Fitting a minibinder to a GNAT acetyltransferase

A site that mixes oily side chains, charged groups and exposed backbone asks a binder to cover nonpolar surface while replacing the hydrogen bonds that water supplied. A GNAT-family acetyltransferase from Acidithiobacillus posed this problem for a 72-residue, three-helix minibinder.

Target sequence: MELNMVIRKANRMDTKKIWDVRIAAIRAQCNGFYEREVIEAWTDDLKGDISDQFMAWVESSFYVAMDDVAIVGSGAINIESGQIDGVFIHPDYMGHGIGRRMMAHLEGLVLSTGLTEIFLDSTLNAAPFYRKCGFNGEAVSTYPSPRGFAIDCVRMTKSIGRNQC

Starting binder: MEEEVKEFKKKFEKYFEEVIERYPGRFDREIFEKDLERIVEKFRNGEIKSLEELEERLYDLIDQLFLMFMSV

The two are predicted to dock like this:
């Protein structure tokens, strides 16, 4: 069973759907790895409008995975620094290789840039997946939120562009 | 109301500095100030009807900036 899935650059009008995929991914996949109160605060929905800052960020750096017209995943990278800002796959679409395809897409964007490393902050539950993608990192660190809760994460790196063989 | 906005910006200045350092290029102060001013104008014109609602909308702005950085 193969999804008819494509990855395209996001535009500003995708921004709320990207936020919604994020909420769904966290609630489905981080449960059991973080306290319920943390997940609830982390996934509290917006009360007002999407900001111009967020829309500009989406327009500049985000890509979306599409199943027909539905956004089923997103990923973002800063191609100047190598920082992957976030990757989220809708839980109903897990198990179809979308995450691995998104990672390959983002890595492909930096191959011509001269960068030698890329970076991400993984949730605790997702670190094994990123290790299978060739990332390294074991140390748990903490991302402080402005809402007074902290999110444990694994800072991970992957070497790119180096040809040893 | 101006005092609440000033206090809000002071409260979060250290987090803006952290985002600038950890995630280069992800915070634009000029765009943030425009986003903030739009919310403030909604309070001045009555669309936002209380200080509690104003605070909620200001926190929305912060959440959109800070809560997207994890790979799940």
């Amino acid at each position: 069973m193969e999804l008819n899935m494509v990855i395209r650059k996001a535009n500003r009008m995708d921004t709320k759907k990207i936020w919604d995929v994020r909420i769904a991914a966290i609630r489905a996949q981080c449960n059991g790895f973080y306290e319920r109160e943390v997940i609830e605060a982390w996934t509290d929905d917006l009360k007002g409008d999407i900001s111009d800052q967020f829309m500009a960020w989406v327009e500049s750096s985000f890509y979306v995975a599409m199943d027909d017209v539905a956004i089923v995943g997103s990923g973002a990278i800063n191609i100047e620094s190598g920082q992957i800002d976030g990757v989220f796959i809708h839980p109903d679409y897990m198990g179809h290789g979308i995450g691995r395809r998104m990672m390959a897409h983002l890595e492909g964007l930096v191959l011509s840039t001269g960068l030698t490393e890329i970076f991400l902050d993984s949730t605790l539950n997702a670190a094994p997946f990123y290790r299978k993608c060739g990332f390294n990192g074991e140390a748990v660190s903490t991302y402080p939120s402005p809402r007074g809760f902290a999110i444990d994460c694994v800072r991970m790196t992957k070497s790119i562009g180096r040809n040893q063989c | 109301m101006e005092e609440e906005v000033k206090e809000f910006k002071k409260k979060f200045e250290k987090y803006f500095e952290e985002v600038i350092e950890r995630y280069p290029g992800r915070f634009d102060r000029e765009i943030f100030e425009k986003d903030l001013e739009r919310i403030v104008e909604k309070f001045r014109n009555g669309e936002i009807k209380s200080l509690e609602e104003l605070e909620e909308r200001l926190y929305d702005l912060i959440d959109q900036l800070f809560l997207m950085f994890m790979s799940v």

All structures and binding effects described here were predicted by computation, not measured. Each variant was made from, and compared with, the best design so far, called the reference. Mutations always refer to the binder.

The first variant combined R38E in helix 2 with D63P in helix 3. R38 had formed a salt bridge with target D52, and D63 another with target R147. The predicted effect was strongly negative. Both bridges disappeared, and E38 faced a like charge. Repulsion and proline's distortion of the helix probably both contributed.

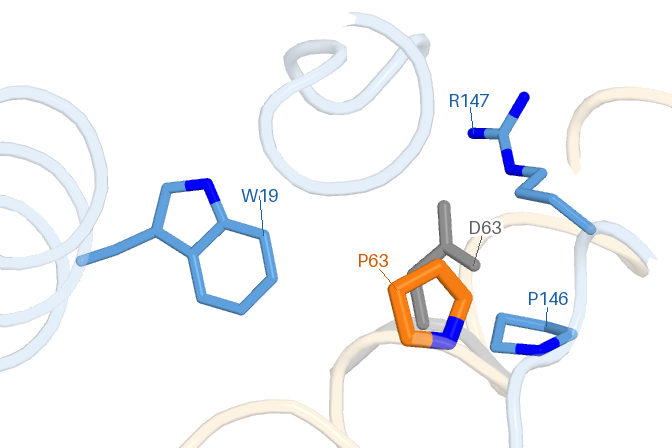
D63P is shown with the old side chain gray, the new one orange, and target W19, P146 and R147 blue. Dashes in these pictures mark polar contacts in a single prediction; some don't hold up in repeat predictions, and the text doesn't count them.

V19L changed a helix 1 residue with no steady target contact, while L67N changed a helix 3 residue that lay against target W42 and made a backbone hydrogen bond to target R22. The pair was predicted to be beneficial and became the reference. N67 kept those contacts and added a backbone hydrogen bond to W42, whereas L19 remained unengaged. Position 67 may suit a polar residue, although the mutations were not separated.

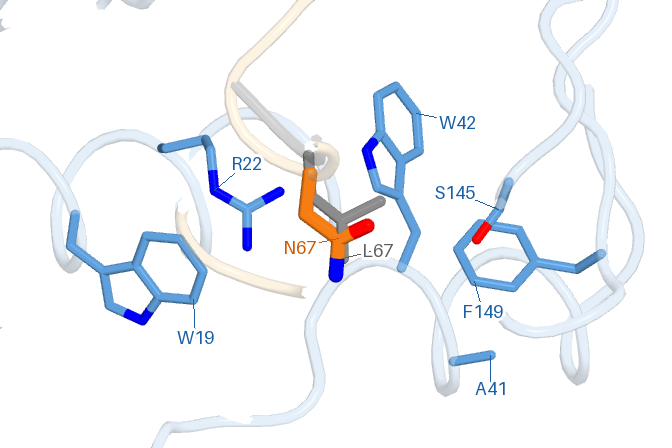
L67N is shown with target W19, R22 and W42.

F32L and L65Q came next. F32 had grazed target Q53, and L65 had rested against it. The result was a predicted loss. L32 met Q53, while Q65 hydrogen-bonded to it and contacted target F54 and W57. Burying an amide beside aromatic rings may have cost more than the bond repaid.

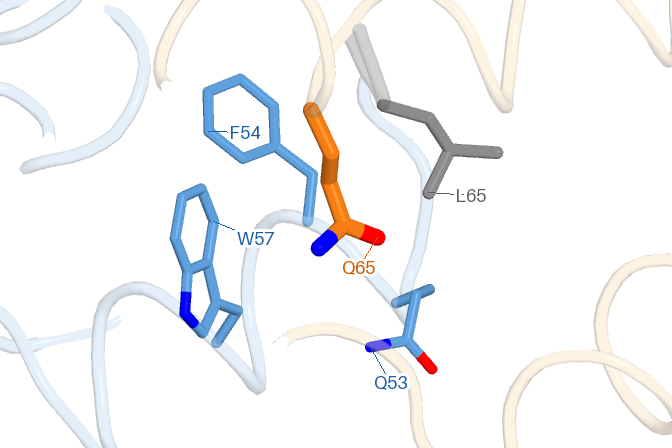
L65Q is shown with target Q53, F54 and W57.

F32I altered the same peripheral position, alongside V72K at the C-terminus, where valine had nestled against target I26, F88 and T123. A large predicted loss followed. I32 contacted target Q53, and K72 kept its backbone bond to target V87 but shifted toward M94 and F129. These nonpolar surroundings probably suited a long, charged side chain poorly.

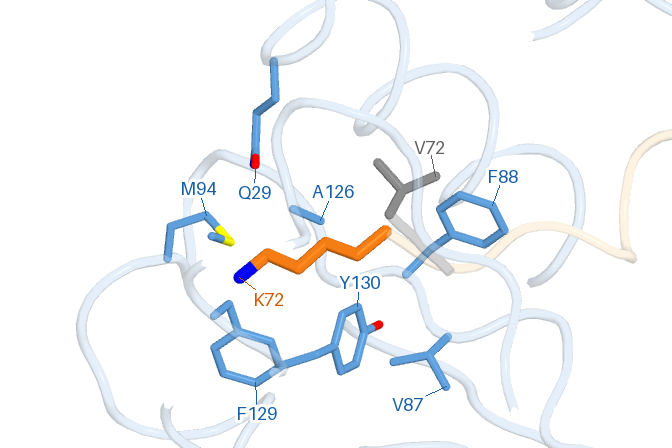
V72K is shown with target V87, F88, M94 and F129.

Q64P was paired with S71L. Q64 had contacted target L46, I50 and F54 and bonded to the S51 backbone, while S71, in the binder's tail, had paired with the backbone of target D121 and T123. The variant was predicted to be strongly deleterious. L71 retained that pairing, but P64 lost the glutamine's contacts and may have disrupted helix 3.

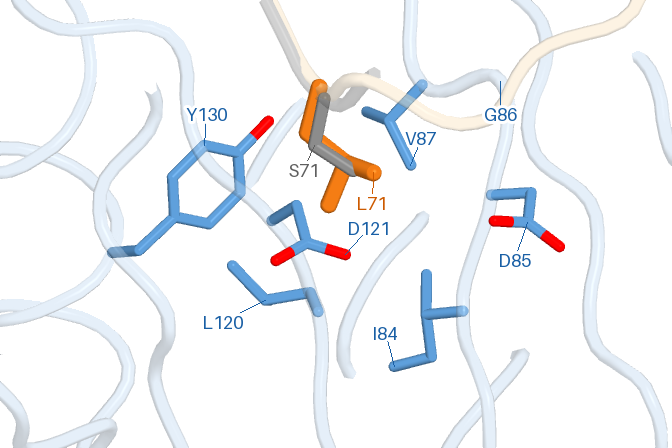
S71L is shown with target I84, V87, L120 and Y130.

Y23F changed a loop residue lying against target Q83, and F66S changed a helix 3 residue that covered target P146 and made a backbone hydrogen bond to Y143. The predicted effect was positive, and both mutations entered the reference. F23 now met target Y143, and S66 added a hydrogen bond to it. A tyrosine offers both a ring and a hydroxyl, so either partner could have helped. Binder F27 also settled against target Q53 and W57.

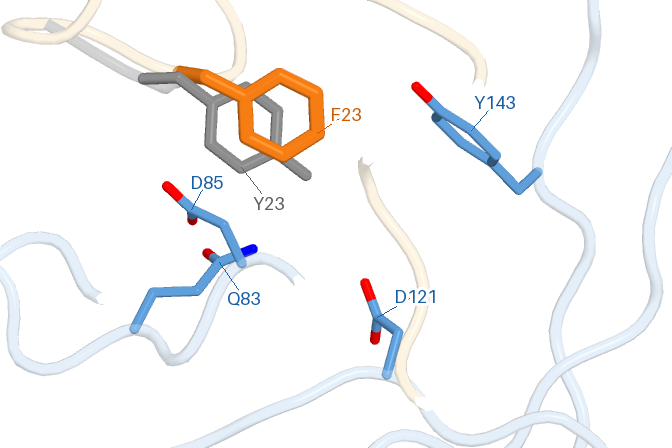
Y23F is shown with target Q83, D85, D121 and Y143.

F23Q replaced that ring beside target Y143, and R26L replaced a loop arginine that touched target W57 and N78 and formed a salt bridge with D85. The predicted loss was large. Q23 hydrogen-bonded to D85 and L26 still touched W57, but a neutral amide apparently could not make up for the missing charge pair and aromatic contact.

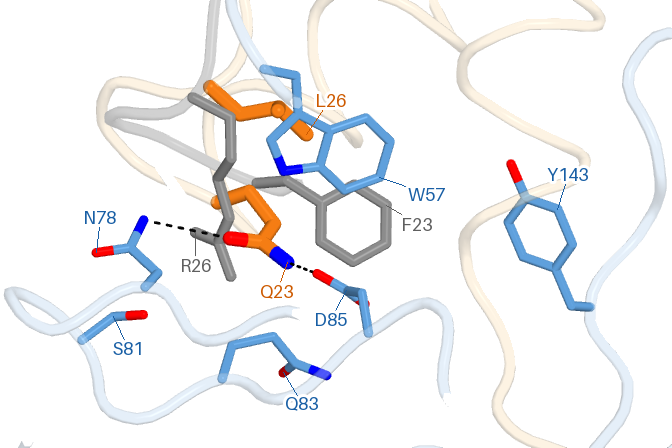
R26L and F23Q are shown with target W57, N78, D85 and Y143.

R26L appeared again with F27Y, which altered the ring resting on target Q53 and W57. Here too the predicted effect was strongly negative. Y27 preserved the ring's contacts, while L26 lost target N78 and D85, making removal of the arginine the likelier cause.

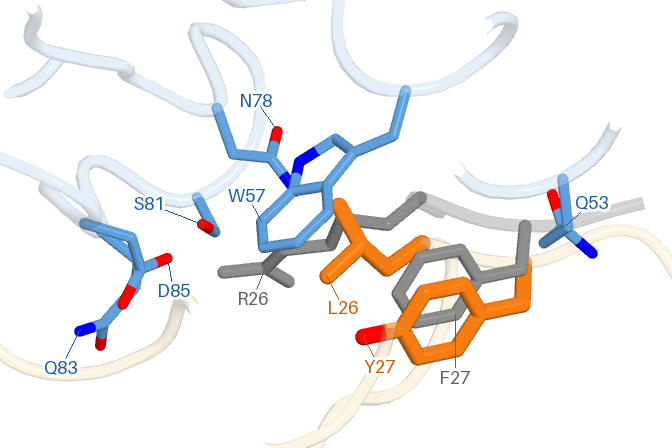
R26L and F27Y are shown with target Q53, W57, N78 and D85.

L19Q was combined with D35P. L19 had only brushed target Y143, whereas D35, in helix 2, had hydrogen-bonded to the backbone of target D52 and Q53. This gave a large predicted loss. Q19 lay against Y143, and P35 retained only contact with Q53. Proline could not supply the carboxylate's bonds and probably strained the helix.

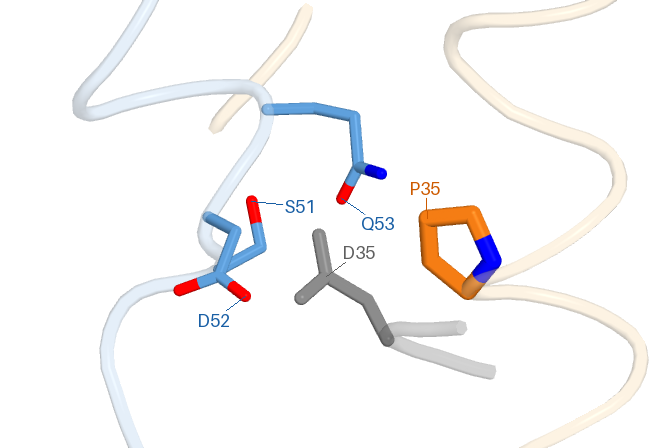
D35P is shown with target S51, D52 and Q53.

M70I and S71G both changed the tail. M70 had reached among target W42, Y143, I151 and C153 and paired with the D85 and V87 backbone; S71 had bonded to V87 and touched target Y130. The combination was predicted to be highly deleterious. I70 lost Y143 and its backbone bonds, and G71 kept only its pairing with target D121 and T123. A branched residue beside a flexible glycine may have seated the tail poorly.

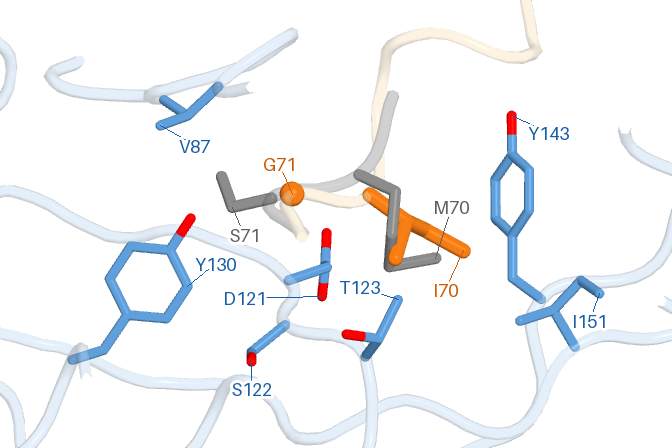
M70I and S71G are shown with target V87, D121, T123, Y130 and Y143.

Q64I and S66L replaced two hydrogen-bonding residues, Q64 having engaged target D49 and S51, and S66 target Y143. A strongly negative effect was predicted. I64 contacted target W19, L46 and F54, while L66 scarcely reached the target. Nonpolar contact seemed a poor substitute for the lost bonds.

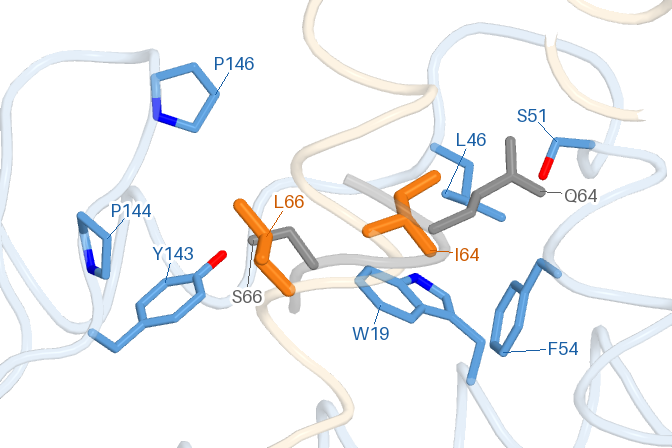
Q64I and S66L are shown with target L46, S51, F54 and Y143.

D35N neutralized the aspartate bonded to the backbone of target D52 and Q53, and I62M changed a residue that skimmed target P146. The predicted effect was negative. M62 remained marginal, and N35 kept only the bond to Q53. The aspartate's fuller bonding may have outweighed its repulsion from D52.

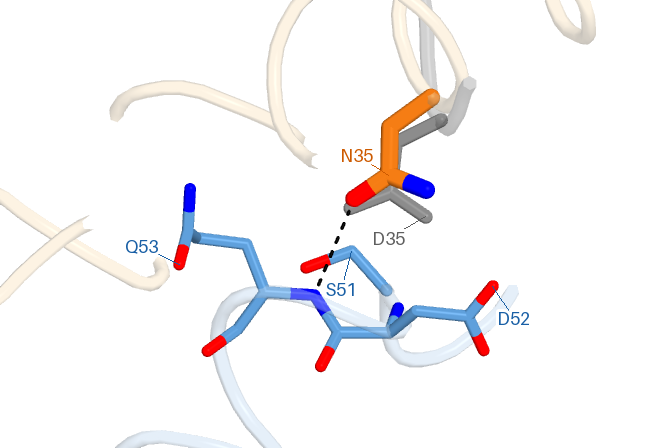
D35N is shown with target S51, D52 and Q53.

F16R and F27N removed two rings, the first in glancing contact with target Q53 and the second lying against Q53 and W57. The outcome was a large predicted loss. R16 found no steady partner on the target, and N27 lost W57. Reduced aromatic contact, perhaps with disturbed packing inside the binder, was a plausible cause.

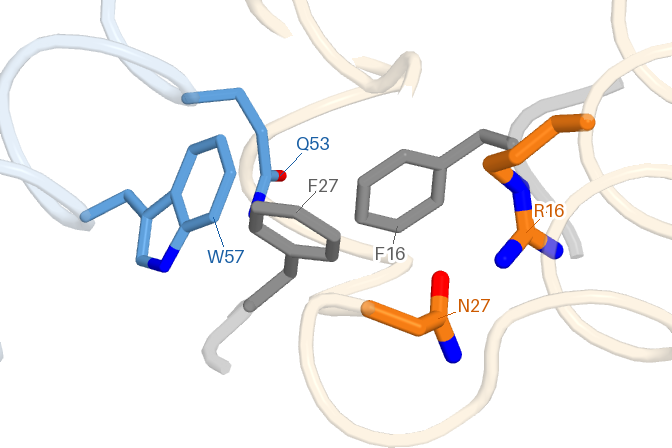
F27N and F16R are shown with target Q53 and W57.

Y15F, at a helix 1 residue touching target P146, accompanied another Q64I at the glutamine bonded to target D49 and S51. The pair was predicted to be strongly deleterious. F15 still touched P146, and I64 kept the nonpolar contacts but no hydrogen bonds. With binder S66 retained this time, the result pointed more directly to the glutamine's amide.

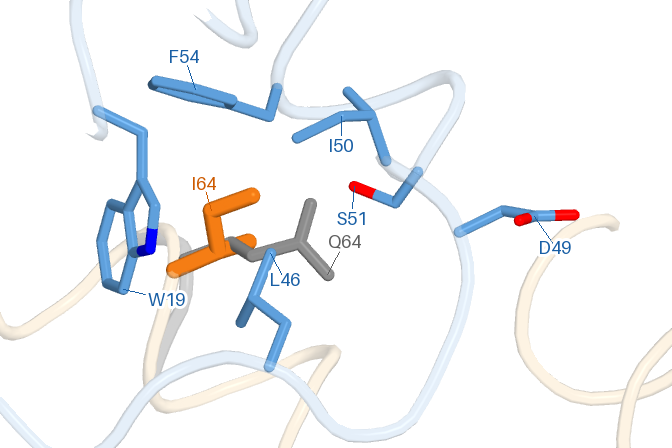
Q64I is shown with target L46, D49, I50, S51 and F54.

D28S changed a loop residue with a backbone hydrogen bond to target Q53, and S71T changed the serine bonded to target V87, D121 and T123. The variant was predicted to be roughly neutral, and the reference stayed. S28 kept its bond, while T71 kept the backbone pairing and made a further bond to the D121 backbone. Preserving the backbone contacts and a small hydroxyl-bearing side chain probably explained the tolerance.

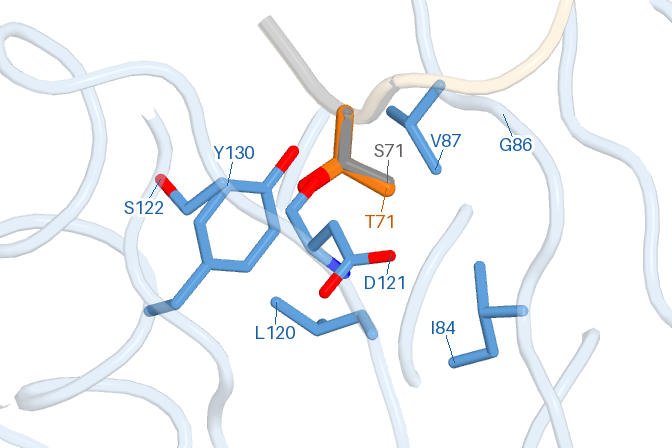
S71T is shown with target G86, V87, D121 and Y130.

R22M changed a helix 1 residue lying against target Y143, and L65V shortened the leucine on target Q53 and F54. A large loss was predicted. M22 still met Y143, but V65 lost F54 and only grazed Q53 and W57. Valine's shorter reach and lower helix propensity may have mattered, as may the missing arginine.

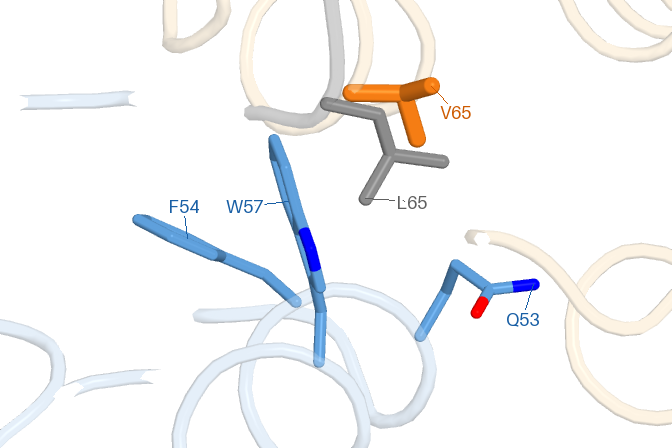
L65V is shown with target Q53, F54 and W57.

The best design overall carried V19L, Y23F, F66S and L67N. It showed a large predicted gain over the start, and its interface was modelled with confidence.

Final binder: MEEEVKEFKKKFEKYFEELIERFPGRFDREIFEKDLERIVEKFRNGEIKSLEELEERLYDLIDQLSNMFMSV

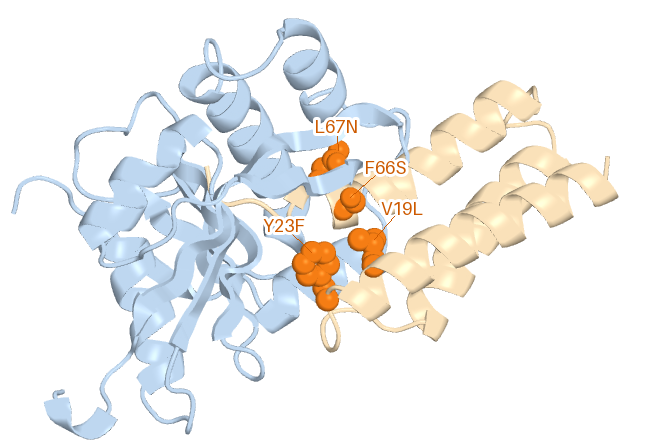
The final complex is shown with the target pale blue, the binder pale orange and the mutated side chains as orange spheres.

The predictions favored an interface carried by helix 3 and the tail, although paired mutations left individual contributions uncertain. In the binder, they favored hydrogen-bonding Q64 and S66, polar N67, and serine or threonine at 71, interleaved with nonpolar L65, M70 and V72. Binder M68, never mutated, sat among the target's aromatic residues. Support appeared to come from aromatic F23 and F27, from D35 bonding to the target backbone, and from binder R26, R38 and D63 pairing with target D85, D52 and R147, respectively. The predictions disfavored proline in the interface helices, removal or reversal of those charges, nonpolar replacement of Q64, a polar or shortened side chain at 65, and lysine at the tail's nonpolar tip.